# Nanobody mutations at the CsgE interface

The target was the curli production assembly/transport component CsgE from Alcanivorax.

Target sequence: MWRAPRTALCITALFCLPPPATAQNEMDMGLVVDQTISPVGKRFYQQFSSERHYLFPDTPFTVAIYEQPSARSGSIITIKAFDTPLKRFVLSFAYHWDDDRVQALVRAVEIEVRRLKLNSLLVNNPDLAKDGY

Starting nanobody, numbered sequentially along the chain: QVQLQESGGGLVQAGGSLRLSCAASGTIDYIESMGWYRQAPGKEREFVAAISRSGYTNYADSVKGRFTISRDNAKNTVYLQMNSLKPEDTAVYYCAVTVTDPETFESREYWGQGTQVTVSS

This is the structural model for those sequences.
């Protein structure tokens, strides 16, 4: 049984013409920045990036994937957002995660990114946490 | 935590075979990978072979075609079948496992005490 096809965000615009740039501010589009080094790190990056695009195609948040190779254990992966580490784990020399496991990681990262952004807004703009002052 | 018990090391003639075993026990939520590393006298510990939970394998170039790794997930045990052994394979062989928390994705590594493999000419 093949996996159900991934649904791309379907734009329901009546016309195929792109909107004029002056008519609408474009959202910043989030990226998955590749800072991996090894072939196993590149495979992880590609799988993570693909699953994140599938799960959160419209995310405005950029995350970066860093790799520190280790002779003893494989690689140490650090996933950061806003220069803040969110996840840190060992990527084994025999790395192979199924898509469901990568999706769980992507969801966990996205939750942490959104939490970090909210906390940053509250710290920098304390009036956002208060009612009608 | 996780405890590792290695077995199967010993003295063998060049061209011979040995099978190493490593059983993991203790508080085991999720063993991501299991593997074998070796350290010869005066050298740094080096990777030999690893196997993922799903059965994907990776081997050091120096052992490809001679060594086979396998695991029994029900027993939390990893095996290393070593064939066509050479004197250069003489080392202490260490079992290692990576345990990953399924919710936080944090990893911990656990190492065995090592088992001596000596290959004579």

All structures and binding outcomes here were computed predictions, not laboratory measurements.

## The binder loops and their aromatic and polar contacts

Trial 1 combined Y30G and Y56L and scored far below the starting design, which served as the parent sequence. Binder Tyr30 in CDR1 had rested against target Arg101, and Tyr56 in CDR2 against target His96. Glycine has no side chain and leucine no flat ring, so both contacts may have suffered, although the variant could not be placed reliably on the target.

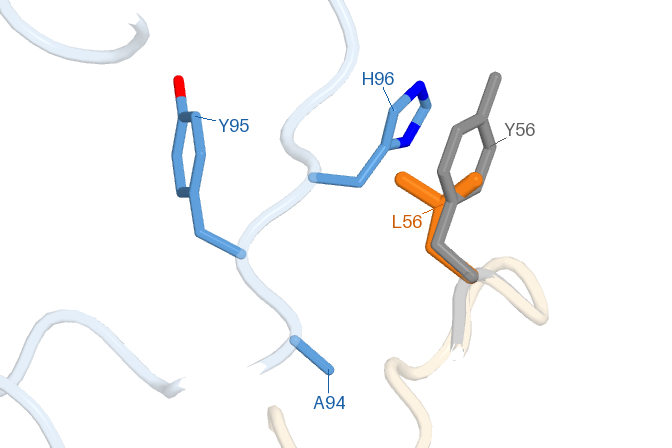
Y56L is overlaid on the parent pose near target Ala94, Tyr95 and His96, with the old side chain gray, the new one orange and the target residues blue. In every panel, a dashed line is a polar contact in that particular model; the discussion ignores those that don't recur across predictions.

Trial 2, Y56H with E109R, was predicted to diminish binding greatly. Binder Glu109 in CDR3 had hydrogen-bonded to target Ser73 and lain against Val90. No dependable complex emerged, but arginine may have been repelled by nearby target Arg72, while histidine offered target His96 a smaller ring.

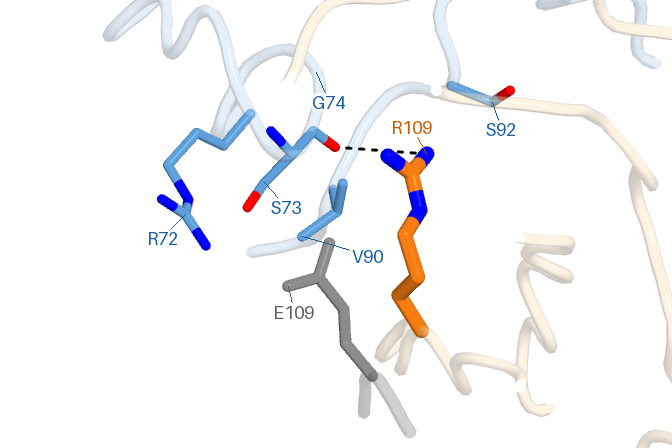
E109R is shown with target Arg72, Ser73 and Val90.

With E32V and N58F, trial 3 was far less likely to bind, by the model. Binder Glu32 in CDR1 had formed a salt bridge with target Arg101 and a hydrogen bond with Trp97, while Asn58 in CDR2 had bonded to the backbone of target Phe93. The new pose was uncertain, but neither hydrophobic side chain could supply those polar interactions.

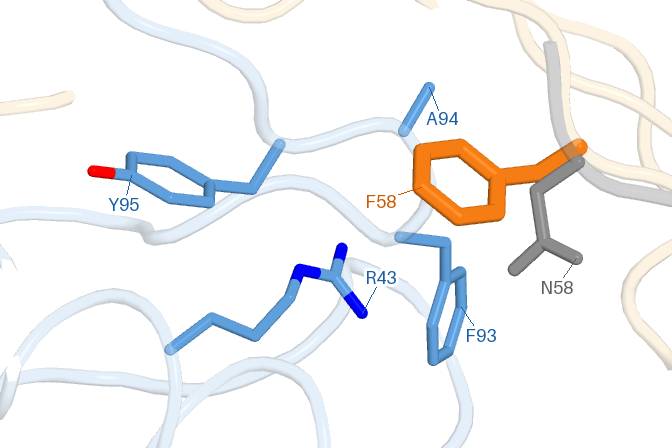
N58F is superimposed on the parent pose beside target Phe93, Ala94 and Tyr95.

Trial 4 paired E32D with F105G and scored far below the parent sequence. Binder Phe105 in CDR3 had covered a hydrophobic patch of target Trp97, Ala104 and Leu105, which glycine would leave bare. Aspartate kept the charge at position 32 but shortened its reach. Without a trustworthy pose, either explanation remained possible.

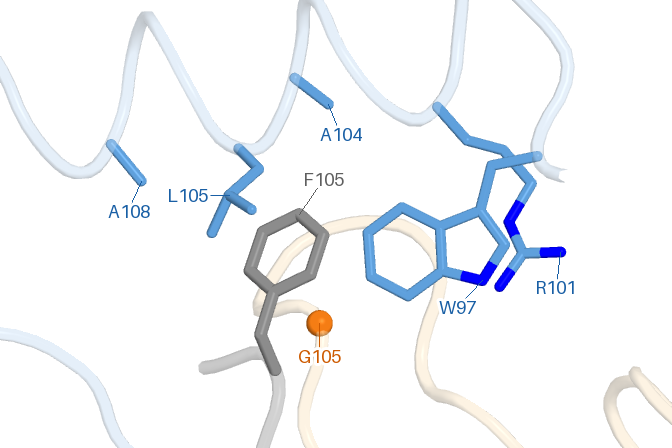
F105G is shown with target Trp97, Arg101, Ala104 and Leu105.

In trial 5, Y30R and Y56G were predicted to diminish binding sharply. They put a positive charge where the binder had met target Arg101 and removed the ring that had met target His96. Repulsion and lost packing were plausible causes, though the model gave no convincing complex.

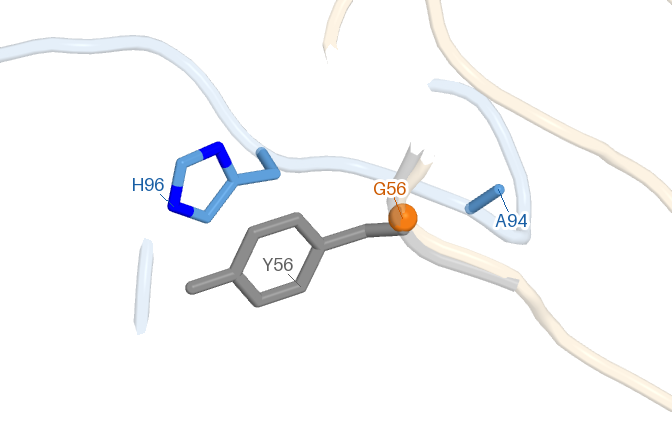
Y56G is laid onto the parent pose next to target Ala94 and His96.

## CDR3 and the target strand around Val90

Trial 6 introduced T100I and S107Y, which left the nanobody much less likely to bind, by the model. Binder Ser107 had sat against target Phe89 and Val90 and hydrogen-bonded to the Val90 backbone, whereas Thr100 had only grazed target Arg101. The variant's placement was unresolved, but tyrosine may have been too bulky so close to the strand.

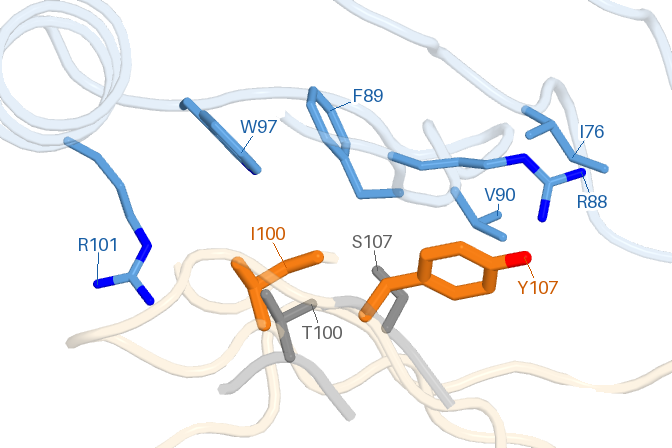
S107Y and T100I are shown with target Phe89, Val90, Trp97 and Arg101.

Y56F and E109T, in trial 7, scored far below the parent sequence. Phenylalanine kept the ring that had faced target His96 but lacked the hydroxyl. Threonine, shorter than glutamate and uncharged, may have failed to reach target Ser73 and Val90. No reliable pose was available to distinguish these effects.

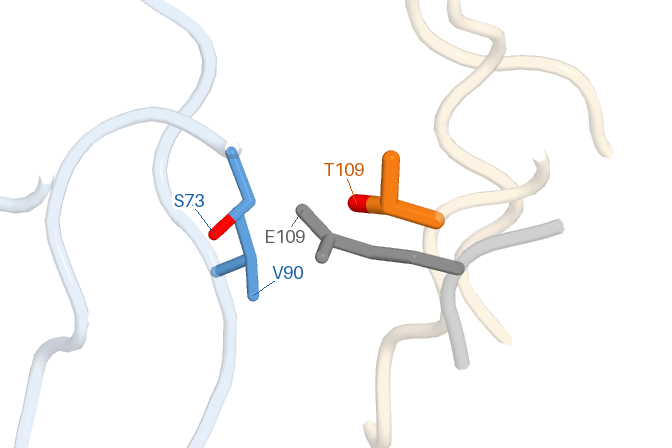
E109T is shown beside target Ser73 and Val90.

Trial 8, T98I with T100L, was predicted to boost binding and became the parent sequence. Binder Thr98 had contacted target Val90, and Ile98 reached Ser73 and Ser92 as well. Leu100 exchanged threonine's marginal contact with target Arg101 for packing against Trp97.

The larger hydrophobic side chains probably filled this region better, though neither could be credited alone. Elsewhere, binder Tyr37 lost its hydrogen bond to the target Arg72 backbone, and binder Ser107 and Glu109 stopped packing against target Val90.

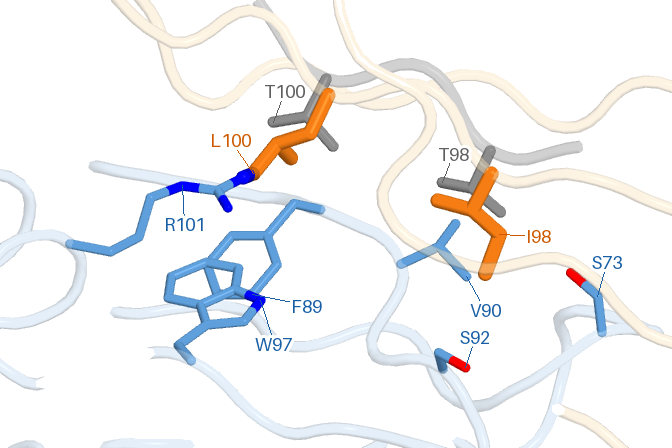
T98I and T100L are shown with target Ser73, Val90, Ser92, Trp97 and Arg101.

## The target surface from Lys87 to Asp98

Trial 9 added D29P and S54T, scored above the parent sequence and was carried forward in its place. Binder position 29 in CDR1 made no lasting target contact before or after. In CDR2, Thr54 gave up serine's hydrogen bond to target His96 and only brushed that residue.

These local contacts did not explain the gain. Proline may have stiffened CDR1, or new packing elsewhere may have helped: binder Leu100 met target Phe89, and Ser107 again lay against target Val90.

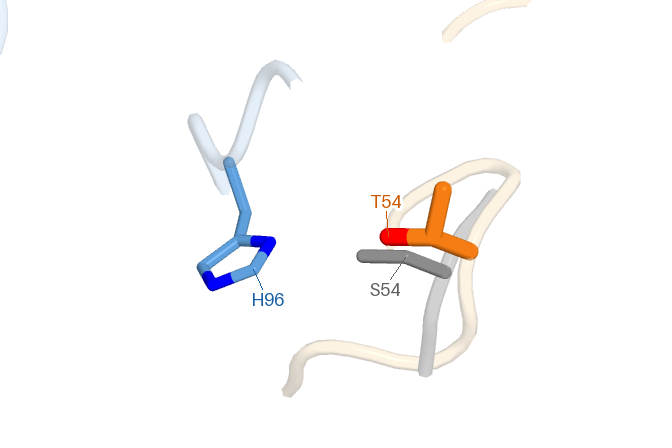
S54T is shown next to target His96.

Trial 10, carrying I98Y and T104S, was far less likely to bind, by the model. Binder Tyr98 kept only a faint contact with target Val90 in place of isoleucine's broader packing, and position 104 lost its backbone hydrogen bond to target Lys87. The bond from binder Glu32 to target Trp97 also disappeared, suggesting that the large ring may have shifted the interface.

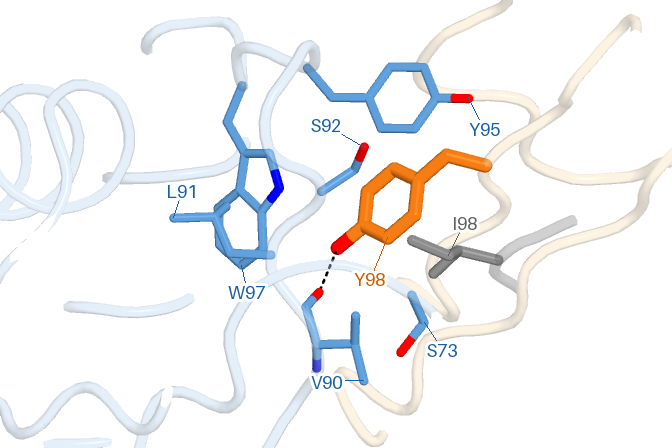
I98Y is shown among target Ser73, Val90, Ser92 and Trp97.

In trial 11, S52E and T104D scored about level with the parent sequence and were not kept. Binder Ser52 had touched target Ala94. Glu52 also reached Tyr95 and His96, hydrogen-bonding to target Ser92 and the His96 backbone. Asp104 preserved the backbone bond to target Lys87. The cost of burying a charge may have offset the added contacts.

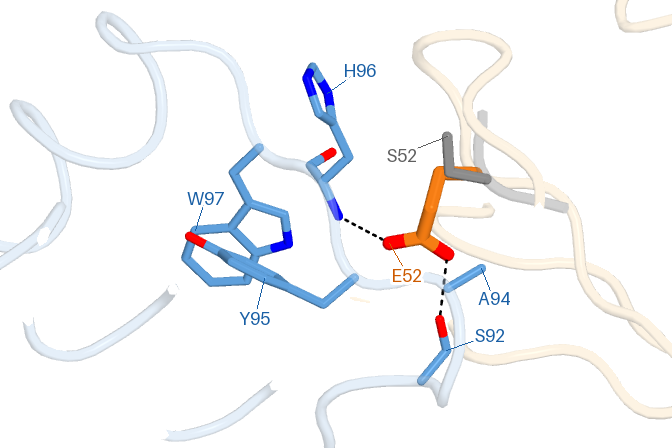
S52E is shown with target Ser92, Ala94, Tyr95 and His96.

Trial 12 combined Y56K with A96D and was predicted to diminish binding severely. Binder Tyr56 had lain against target Ala94 and His96, but lysine retained only His96. Binder Asp96 lost alanine's slight contact with target Ser73. Hydrogen bonds from binder Glu32 and Ser33 vanished too, so the new charges may have unsettled neighboring contacts.

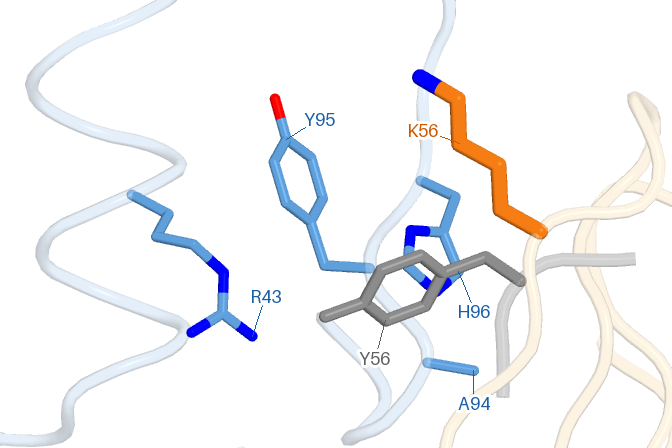
Y56K is shown near target Ala94, Tyr95 and His96.

## CDR1 and the surrounding contacts

Y30F and S107T put trial 13 below the parent sequence in score. Binder Phe30 lost tyrosine's glancing contact with target Arg101, while Thr107 kept serine's contacts with target Phe89 and Val90. Binder Leu100 no longer met target Phe89, possibly because the extra methyl group crowded that spot.

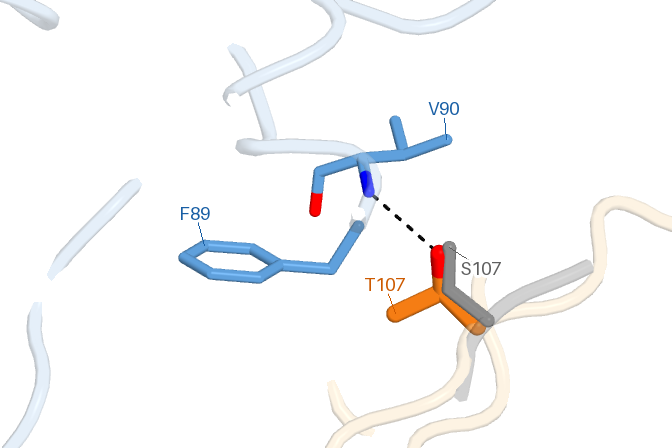
S107T is shown against target Phe89 and Val90.

Trial 14, Y30D with A50D, was much less likely to bind, by the model. Both binder positions had made only marginal contacts. Asp30 now formed a salt bridge with target Arg101, and Asp50 in CDR2 bonded to the backbone of target Phe93 and Ala94. However, binder Ser33, Asn58 and Glu109 lost hydrogen bonds. Accommodating a carboxylate at position 50 may have cost more than the new bonds returned.

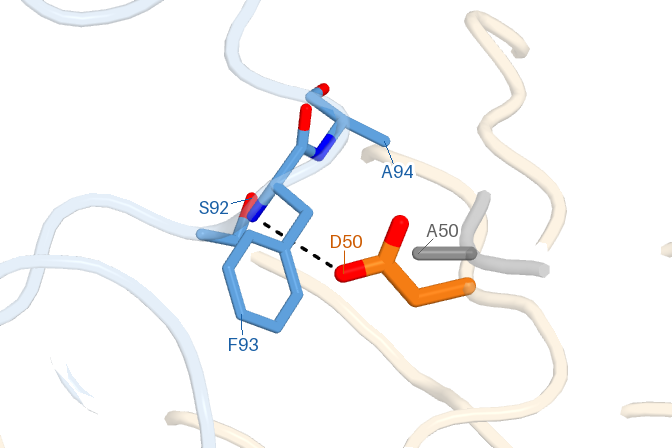
A50D is shown with target Ser92, Phe93 and Ala94.

In trial 15, Y30L and S33Y were predicted to diminish binding. Leu30, like tyrosine, only skimmed target Arg101. Binder Tyr33 traded serine's hydrogen bond to target Ser92 for one to Trp97 and lay against Ser92, Ala94 and Tyr95. Binder Tyr37, Ile98 and Leu100 each lost some packing, suggesting that the ring displaced its neighbors.

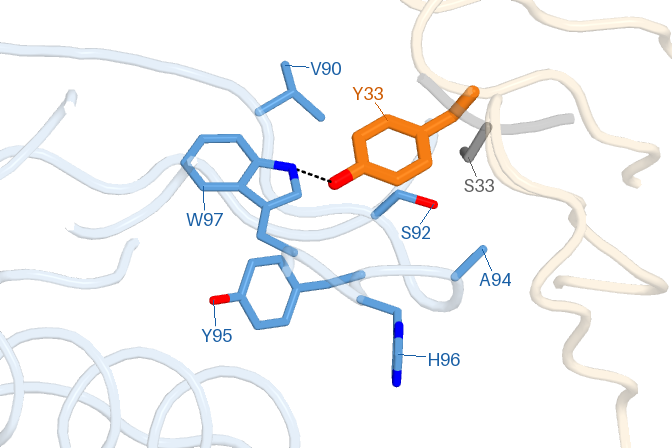
S33Y is shown among target Ser92, Ala94, Tyr95 and Trp97.

Trial 16 paired E32L with F105E and scored far below the parent sequence. Leucine could not reproduce the bonds from binder Glu32 to target Trp97 and Arg101. Glutamate put a charge where Phe105 had covered target Trp97, Arg101, Ala104 and Leu105. Both changes probably mismatched the surface, although the predicted complex was too uncertain to confirm this.

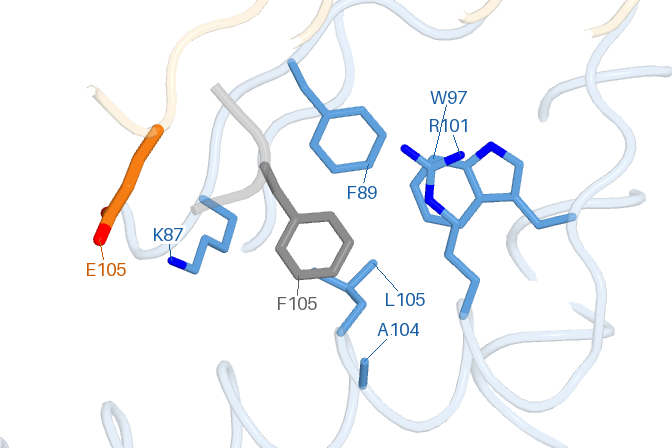
F105E is overlaid on the parent pose near target Trp97, Arg101, Ala104 and Leu105.

## The interface as a whole

The best design came from trial 9 and carried D29P, S54T, T98I and T100L. It scored far above the starting nanobody, and its interface was predicted with moderate confidence.

Final sequence: QVQLQESGGGLVQAGGSLRLSCAASGTIPYIESMGWYRQAPGKEREFVAAISRTGYTNYADSVKGRFTISRDNAKNTVYLQMNSLKPEDTAVYYCAVIVLDPETFESREYWGQGTQVTVSS

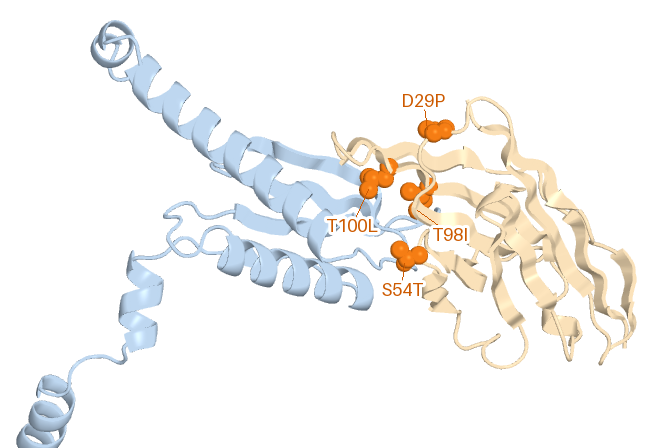
The final complex is shown with the target pale blue, the binder pale orange and the side chains that differ from the start as orange spheres.

Because mutations came in pairs, preferences at single positions remained inferences. In CDR3, the predictions favored aliphatic Ile98 and Leu100 against target Phe89, Val90 and Trp97, aromatic Phe105 over the patch around target Leu105, and a small Ser107 beside the strand. They also favored keeping binder Glu32 opposite target Trp97 and Arg101, Glu109 opposite target Arg72 and Ser73, and Tyr56 against target His96. Binder Ser33 and Asn58 supplied hydrogen bonds, and Pro29 and Thr54 were favored as a pair.

The predictions disfavored variants that put bulky rings at binder positions 33, 98 or 107, introduced aspartate at 50 or 96, or replaced Tyr30, Glu32, Tyr56, Phe105 or Glu109. Overall, they favored modest hydrophobic enlargement in CDR3 over new contacts that disrupted the surrounding interface.